User: The target is a bacterial MmcQ/YjbR family DNA-binding protein: MTLDGFRRMALGLPEVTEEAHMGHPDFRVRGKIFATLCAPSAEWGMVKLTPEQQDAFVDSAPAVFTPVKGGWGRGGATNVRLRAATARILRPALMTAWSNAAPRSLTAAAGPSTRRPSRSRNRQ

The starting binder is a nanobody: EVQLVESGGGLVQAGGSLGLSCSASGLIFDINFFGWYRQAPGKQREFVARILSLGFTDYADTVKGRFTISRDNAKNTVYLQMNSLKPEDTAVYYCSSLLDDGRFYWGQGTLVTVSS

Structure prediction before any mutation:
Amino acid sequence: MTLDGFRRMALGLPEVTEEAHMGHPDFRVRGKIFATLCAPSAEWGMVKLTPEQQDAFVDSAPAVFTPVKGGWGRGGATNVRLRAATARILRPALMTAWSNAAPRSLTAAAGPSTRRPSRSRNRQ
Amino acid sequence: EVQLVESGGGLVQAGGSLGLSCSASGLIFDINFFGWYRQAPGKQREFVARILSLGFTDYADTVKGRFTISRDNAKNTVYLQMNSLKPEDTAVYYCSSLLDDGRFYWGQGTLVTVSS
């Protein structure tokens, strides 16, 4: 997975914005950070999980996921080794981190929708 | 085409139980989130329960201990077991999923009526 691949996947989630935290890109929903990039280096991302979720992801893909060191890691902050991550491995982790930060009302407010290939549904 | 189809709704007496199913097609089931939402007449749609890709669950306070969400990845099906039903649980229940395009998809809903 590339930095751009991680970034695009995070920004593809509902109401996600990109800002900076201590000079590193971070991704937020409704003001809450759920993921970061480039800390400590461009080889790494991070997702904010619960400790129980962290254990499950580390167990499922230990080549990709490792706890952040110290108290942040004990709280569930989880490093992502980008070189080892695939979209199939990373997307569930990003979606999980996003769901921990996003209010549940966000889905209810969105209402029903169907798949839309593009705004140019010109067959109408 | 993404399709979510709910089933299992009906009329049940207060204190009874009812199981709902949601069959999913046109999506990669095992990586997606699924949720149940409900809408009572004249009220806004509200969150009931959700289940994440690795099986972690989350519930509205009003249903904790009474409702159980589960998933069967082999059958592409999400379930909602509803026990100790109350008249306040009367609503149309909707299955939903958040897909990789960042959008929520919904079924047509199944009506649950709990009589006193």

Where does it sit?

Model: On a mostly helical surface. CDR1 and CDR3 meet a hydrophobic patch around target Met95, CDR2 reaches target Ala56 and Ser99, and the framework lies along target Arg104 to Pro112. Numbering is sequential along each chain, not an antibody scheme. All structures and binding effects here are computed predictions, not laboratory measurements.

User: Binder Ile31 in CDR1 rests on target Pro92, and Leu54 in CDR2 on target Ala56 and Phe57. Does Ile31Thr+Leu54Val disrupt association?

Model: Yes, predicted association weakens, so the start remains the working design. The threonine only grazes the target, and the valine keeps just target Phe57. Both smaller side chains probably bury less surface.

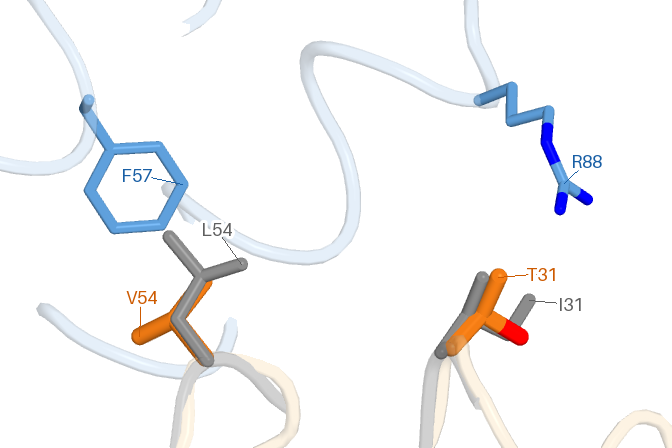
Ile31Thr+Leu54Val near target Phe57 and Arg88, with the old binder overlaid on the new pose, old side chains gray, new ones orange and target residues blue. Dashes in these pictures mark polar contacts in a single prediction; a bond that most other predictions lack is treated as absent in the text.

User: Binder Ser53 in CDR2 grazes target Pro92, and Leu98 in CDR3 contacts target Pro14, Met95 and Trp98. Does Ser53Ala+Leu98Phe bind better?

Model: Yes, predicted binding goes up, making this the working design. The alanine meets target Phe57, the phenylalanine adds target Leu13, and binder Leu52 gains target Ser99. Fuller hydrophobic packing from either change could explain it.

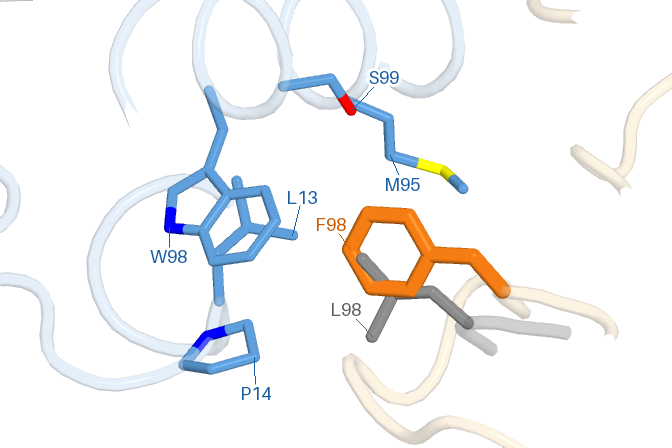
Leu98Phe among target Leu13, Pro14, Met95 and Trp98.

User: Binder Phe56 in CDR2 lies against target Glu52, Gln53 and Ala56. Characterise the outcome of Phe56Tyr.

Model: Greatly impaired predicted binding, with no reliable placement on the target. The added hydroxyl may be hard to accommodate against this helix.

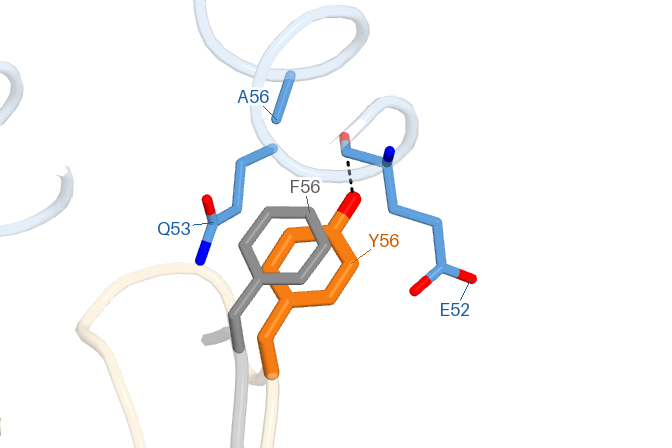
Phe56Tyr with target Glu52, Gln53 and Ala56.

User: Binder Phe33 in CDR1 covers target Pro92, Met95 and Thr96. Binder Asp100 in CDR3 holds target Arg91 by packing and a backbone hydrogen bond. Is binding preserved in Phe33His+Asp100Tyr?

Model: No, it is predicted to fall sharply. The tyrosine keeps both interactions. The histidine hydrogen-bonds to target Thr96's backbone but packs only against Met95, suggesting that a polar ring suits this patch poorly.

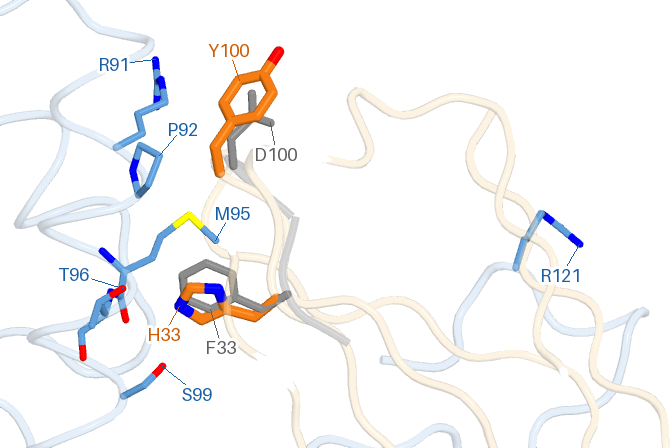
Phe33His+Asp100Tyr near target Arg91, Pro92, Met95 and Thr96.

User: In CDR2, Arg50 hydrogen-bonds to target Ser99's backbone, and binder Asp58 forms a salt bridge with target Arg104. Is Arg50Lys+Asp58Ser worth pursuing?

Model: No, predicted binding is far worse, and the pose is uncertain. Serine cannot form the salt bridge and lysine has fewer hydrogen-bond donors, so either could be responsible.

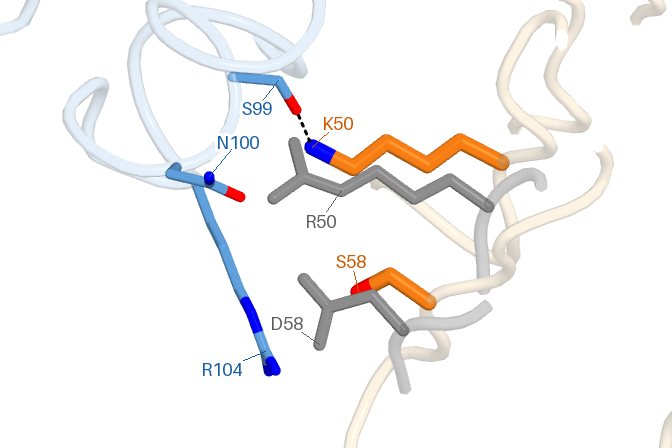
Arg50Lys+Asp58Ser with target Ser99, Asn100 and Arg104.

User: Binder Phe33 spans target Pro92, Met95 and Thr96, while the backbone of CDR2's Tyr59 hydrogen-bonds to target Arg104. Does Phe33Ile+Tyr59Asn disrupt association?

Model: Yes, modelled association weakens. The backbone bond survives, but the isoleucine reaches only target Met95. Hydrophobicity alone probably cannot replace the broad ring.

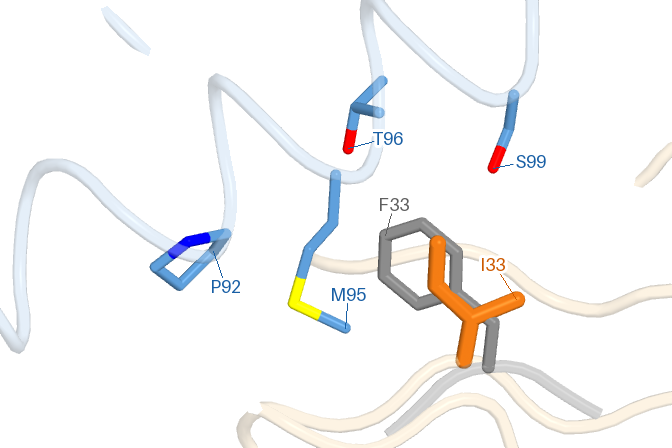
Phe33Ile beside target Pro92, Met95 and Thr96.

User: Binder Phe98 nestles among target Leu13, Pro14, Met95 and Trp98, and CDR3's Tyr105 brushes target Ser113 and Arg116. Does Phe98Trp+Tyr105Thr bind better?

Model: No, it is predicted to bind much worse. The binder shifts, the tryptophan contacts target Met95 and Thr107, and the threonine has no consistent partner. Tryptophan may be too bulky here.

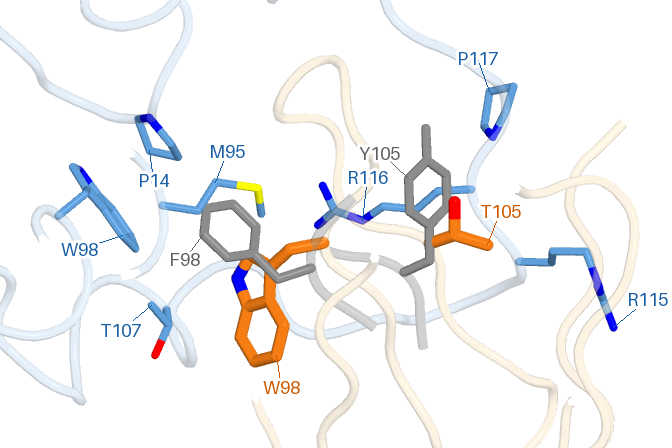
Phe98Trp+Tyr105Thr near target Pro14, Met95, Thr107 and Arg116.

User: Characterise Tyr105Arg, which alters only that light contact with target Ser113 and Arg116.

Model: Impaired predicted binding. The arginine finds no lasting contact, and some packing elsewhere disappears. Positive charge may be unwelcome beside the target's arginine-rich tail.

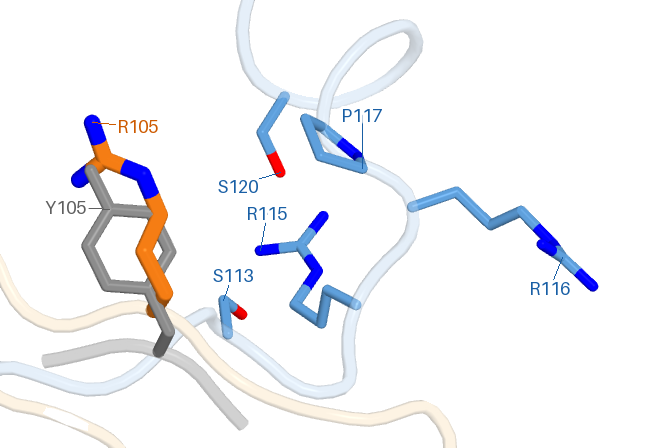
Tyr105Arg with target Ser113, Arg115 and Arg116.

User: Binder Arg50 packs against target Ser99 and bonds to its backbone, but lies near the positive target Arg104. Is binding preserved in Arg50Gln?

Model: No, predicted binding is reduced. The glutamine hydrogen-bonds to target Ser99 without packing there, and the binder moves. Arginine's reach apparently outweighs the charge repulsion.

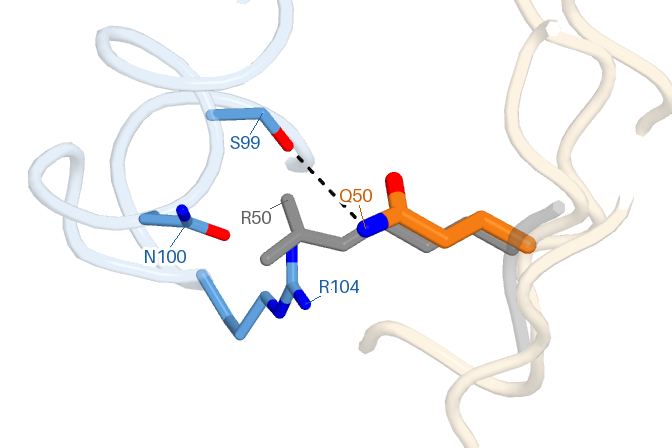
Arg50Gln near target Ser99, Asn100 and Arg104.

User: Binder Leu52 in CDR2 leans on target Ser99. Is Leu52Ser worth pursuing?

Model: No, expected binding is far worse, with no dependable pose. The leucine may fill space that supports the surrounding CDR2 contacts.

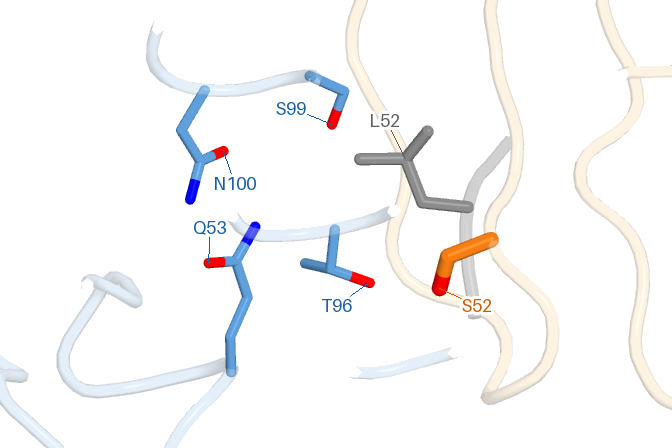
Leu52Ser with target Gln53, Thr96 and Ser99.

User: Does Leu52Arg+Tyr105His, altering the packing against target Ser99 and the glancing contact with target Ser113 and Arg116, disrupt association?

Model: Yes, severely in the prediction, which finds no convincing arrangement. A long, charged side chain may fit the leucine's space poorly, though the histidine could contribute.

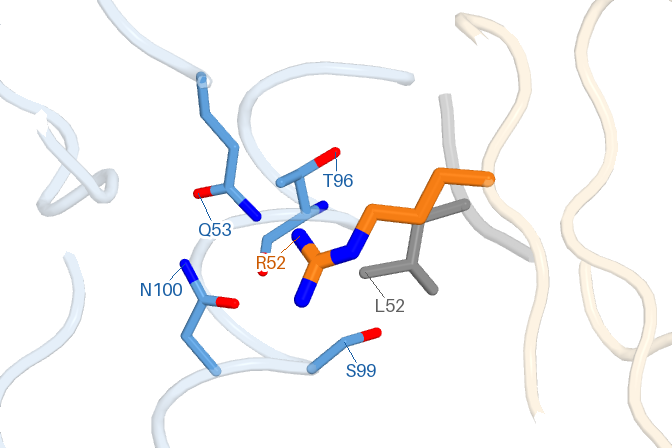
Leu52Arg overlaid on the earlier design's pose, near target Gln53, Thr96 and Ser99.

User: Binder Phe33 covers the patch around target Met95, and binder Asp100 holds target Arg91. Does Phe33Ser+Asp100Glu bind better?

Model: No, predicted binding drops steeply. The glutamate preserves the aspartate's contacts while the serine holds none steadily, so the missing ring is the likelier cause.

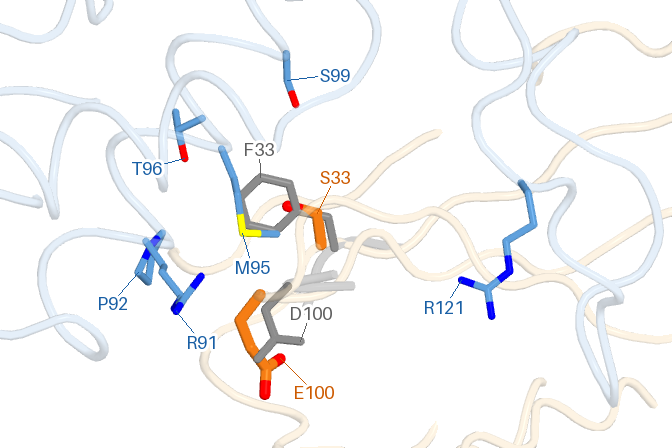
Phe33Ser+Asp100Glu near target Arg91, Pro92, Met95 and Thr96.

User: Binder Leu99 in CDR3 only skims target Met95. Characterise Leu99Ala.

Model: Improved predicted binding, so this becomes the working design. The alanine still skims that methionine, but the pose adjusts. Binder Arg45 hydrogen-bonds to target Pro112's backbone, and binder Phe104 and Trp106 gain target Pro14 and Gly111, respectively. Removing bulk may let neighbours settle closer.

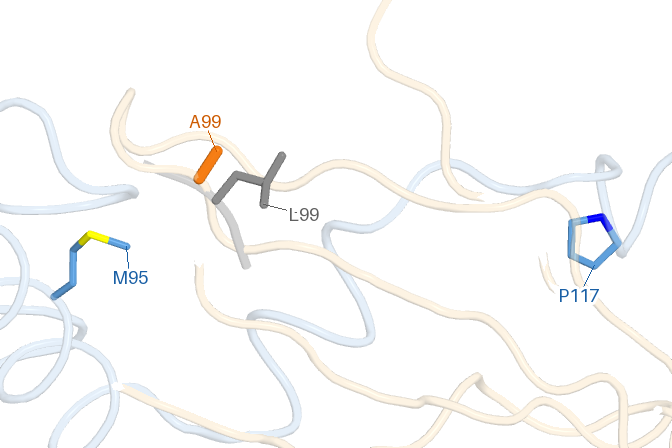
Leu99Ala with target Met95 and Pro117.

User: Binder Arg50 and Tyr59 hydrogen-bond to target Ser99 and Arg104, respectively. Is binding preserved in Arg50Tyr+Tyr59Gln?

Model: No, predicted binding is greatly reduced, and placement is unreliable. This fits a need for the binder's arginine, although the mutant cannot separate the changes.

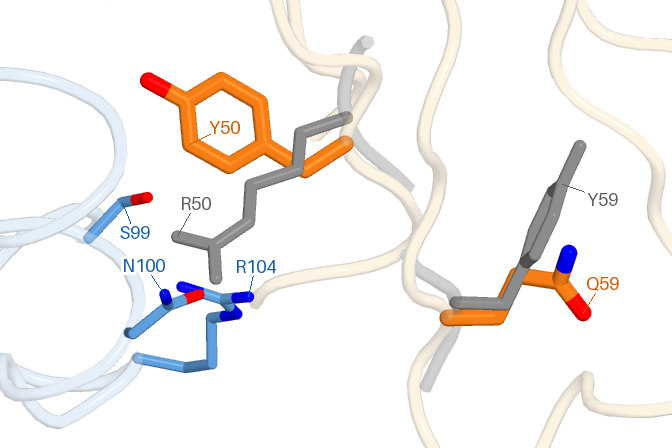
Arg50Tyr+Tyr59Gln with target Ser99, Asn100 and Arg104.

User: Binder Tyr59 and Asp100 bond through their backbones to target Arg104 and Arg91. Is Tyr59Arg+Asp100Arg worth pursuing?

Model: Not for binding, which is predicted to be about the same, so the working design stays. Both bonds persist despite new positive charge beside target Arg91, probably because backbone bonds depend little on the side chain.

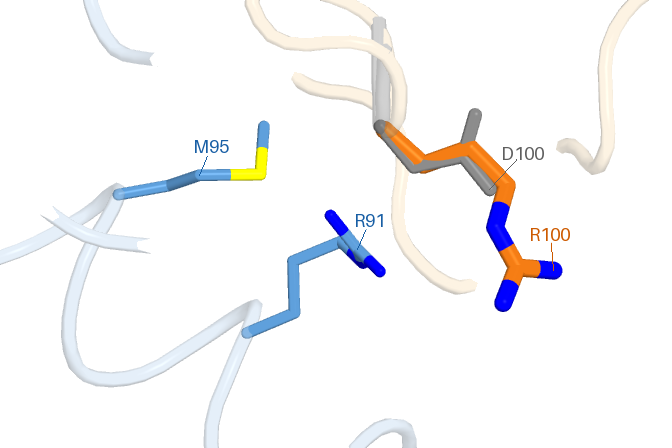
Asp100Arg beside target Arg91 and Met95.

User: Binder Phe56 contacts target Glu52, Gln53 and Ala56, and binder Phe98 contacts target Leu13, Pro14, Met95 and Trp98. Does Phe56Trp+Phe98Ile disrupt association?

Model: Yes, modelled association is strongly disrupted. In a shifted pose, the tryptophan loses target Glu52, and the isoleucine loses target Leu13 and Met95 while gaining a backbone bond to target Arg91. Either site may need phenylalanine's shape.

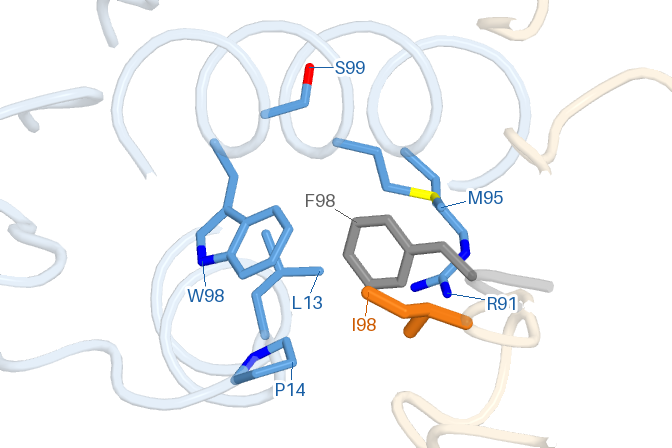
Phe98Ile among target Leu13, Pro14, Arg91, Met95 and Trp98.

User: Binder Asn32 in CDR1 has no stable target contact, and binder Leu54 touches target Ala56 and Phe57. Does Asn32Ser+Leu54Phe bind better?

Model: Yes, predicted binding rises, and both changes enter the working design. The serine also lacks a partner, while the phenylalanine keeps both contacts and adds target Ser60. Wider coverage of the helix is a plausible, though unisolated, cause.

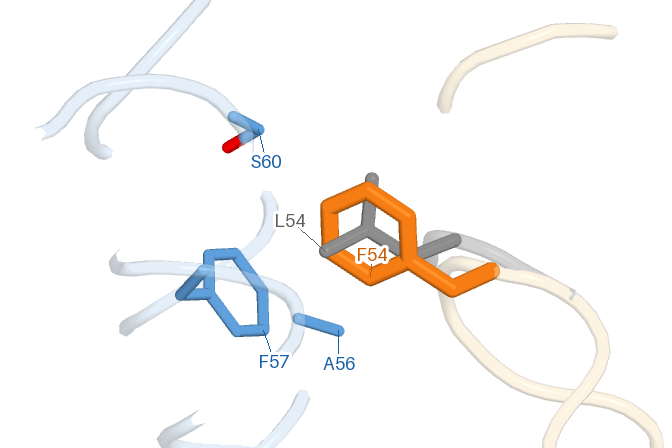
Leu54Phe beside target Ala56, Phe57 and Ser60.

User: That ring now spans target Ala56, Phe57 and Ser60. Characterise Phe54Gln.

Model: Impaired predicted binding. The glutamine retains only target Phe57, and binder Leu52 and Ala53 lose their packing. This surface appears to prefer a large nonpolar partner.

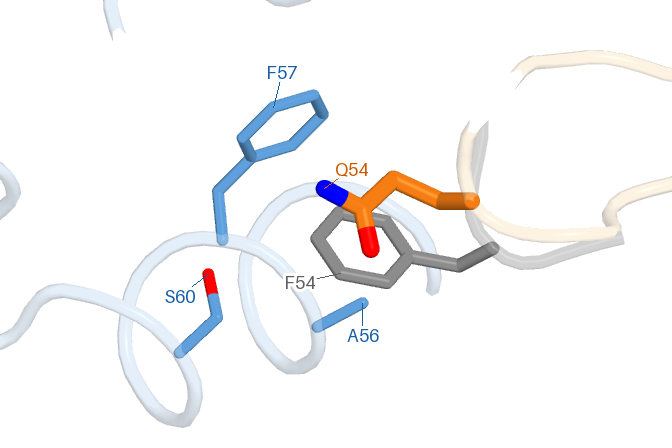
Phe54Gln beside target Ala56, Phe57 and Ser60.

User: Binder Phe98 occupies the patch around target Pro14 and Met95, and CDR3's Gly102 grazes target Gly12, Leu13, Pro14 and Arg91. Is binding preserved in Phe98Leu+Gly102His?

Model: No, predicted binding is reduced. Yet the leucine keeps the ring's partners, and the histidine adds packing and hydrogen bonds to target Arg91 and Met9's backbone. Although binder Phe33 loses target Pro92, the contacts do not clearly explain the decline.

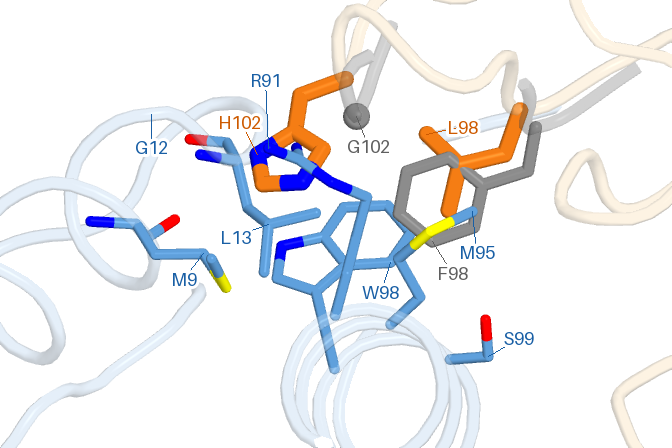
Phe98Leu+Gly102His near target Met9, Leu13, Arg91 and Met95.

User: Which design is best overall?

Model: The one carrying Asn32Ser+Ser53Ala+Leu54Phe+Leu98Phe+Leu99Ala, which has a confidently modelled interface and is predicted to bind far better than the start: EVQLVESGGGLVQAGGSLGLSCSASGLIFDISFFGWYRQAPGKQREFVARILAFGFTDYADTVKGRFTISRDNAKNTVYLQMNSLKPEDTAVYYCSSFADDGRFYWGQGTLVTVSS

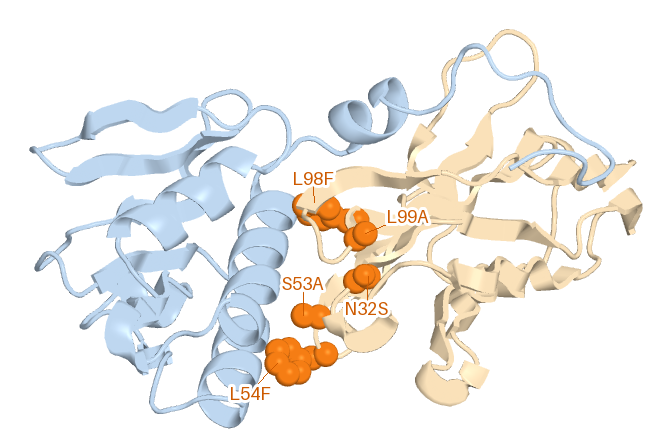
The whole final complex, with the target pale blue, the binder pale orange and side chains differing from the start as orange spheres.

User: What does this target want from a binder?

Model: The predictions favor phenylalanines at binder positions 33 and 98, against the hydrophobic patch around target Met95, and at 54 and 56, along the helix bearing target Ala56. The evidence for 33 and 98 comes only from paired changes.

They also favor binder Arg50 and Leu52 against target Ser99, a small alanine at binder position 99, and possibly another at 53. The best design retains binder Asp58's salt bridge to target Arg104, along with framework packing from Tyr37, Arg45, Phe47 and Trp106. Binder positions 59 and 100 bond through their backbones and appear more tolerant.

In the binder, the predictions argue against polar or smaller replacements for the phenylalanines, even tyrosine at 56, and against replacing Arg50 or Leu52 or putting arginine at 105. Tryptophan at 56 or 98 also looks unfavorable, suggesting that fit matters more than size.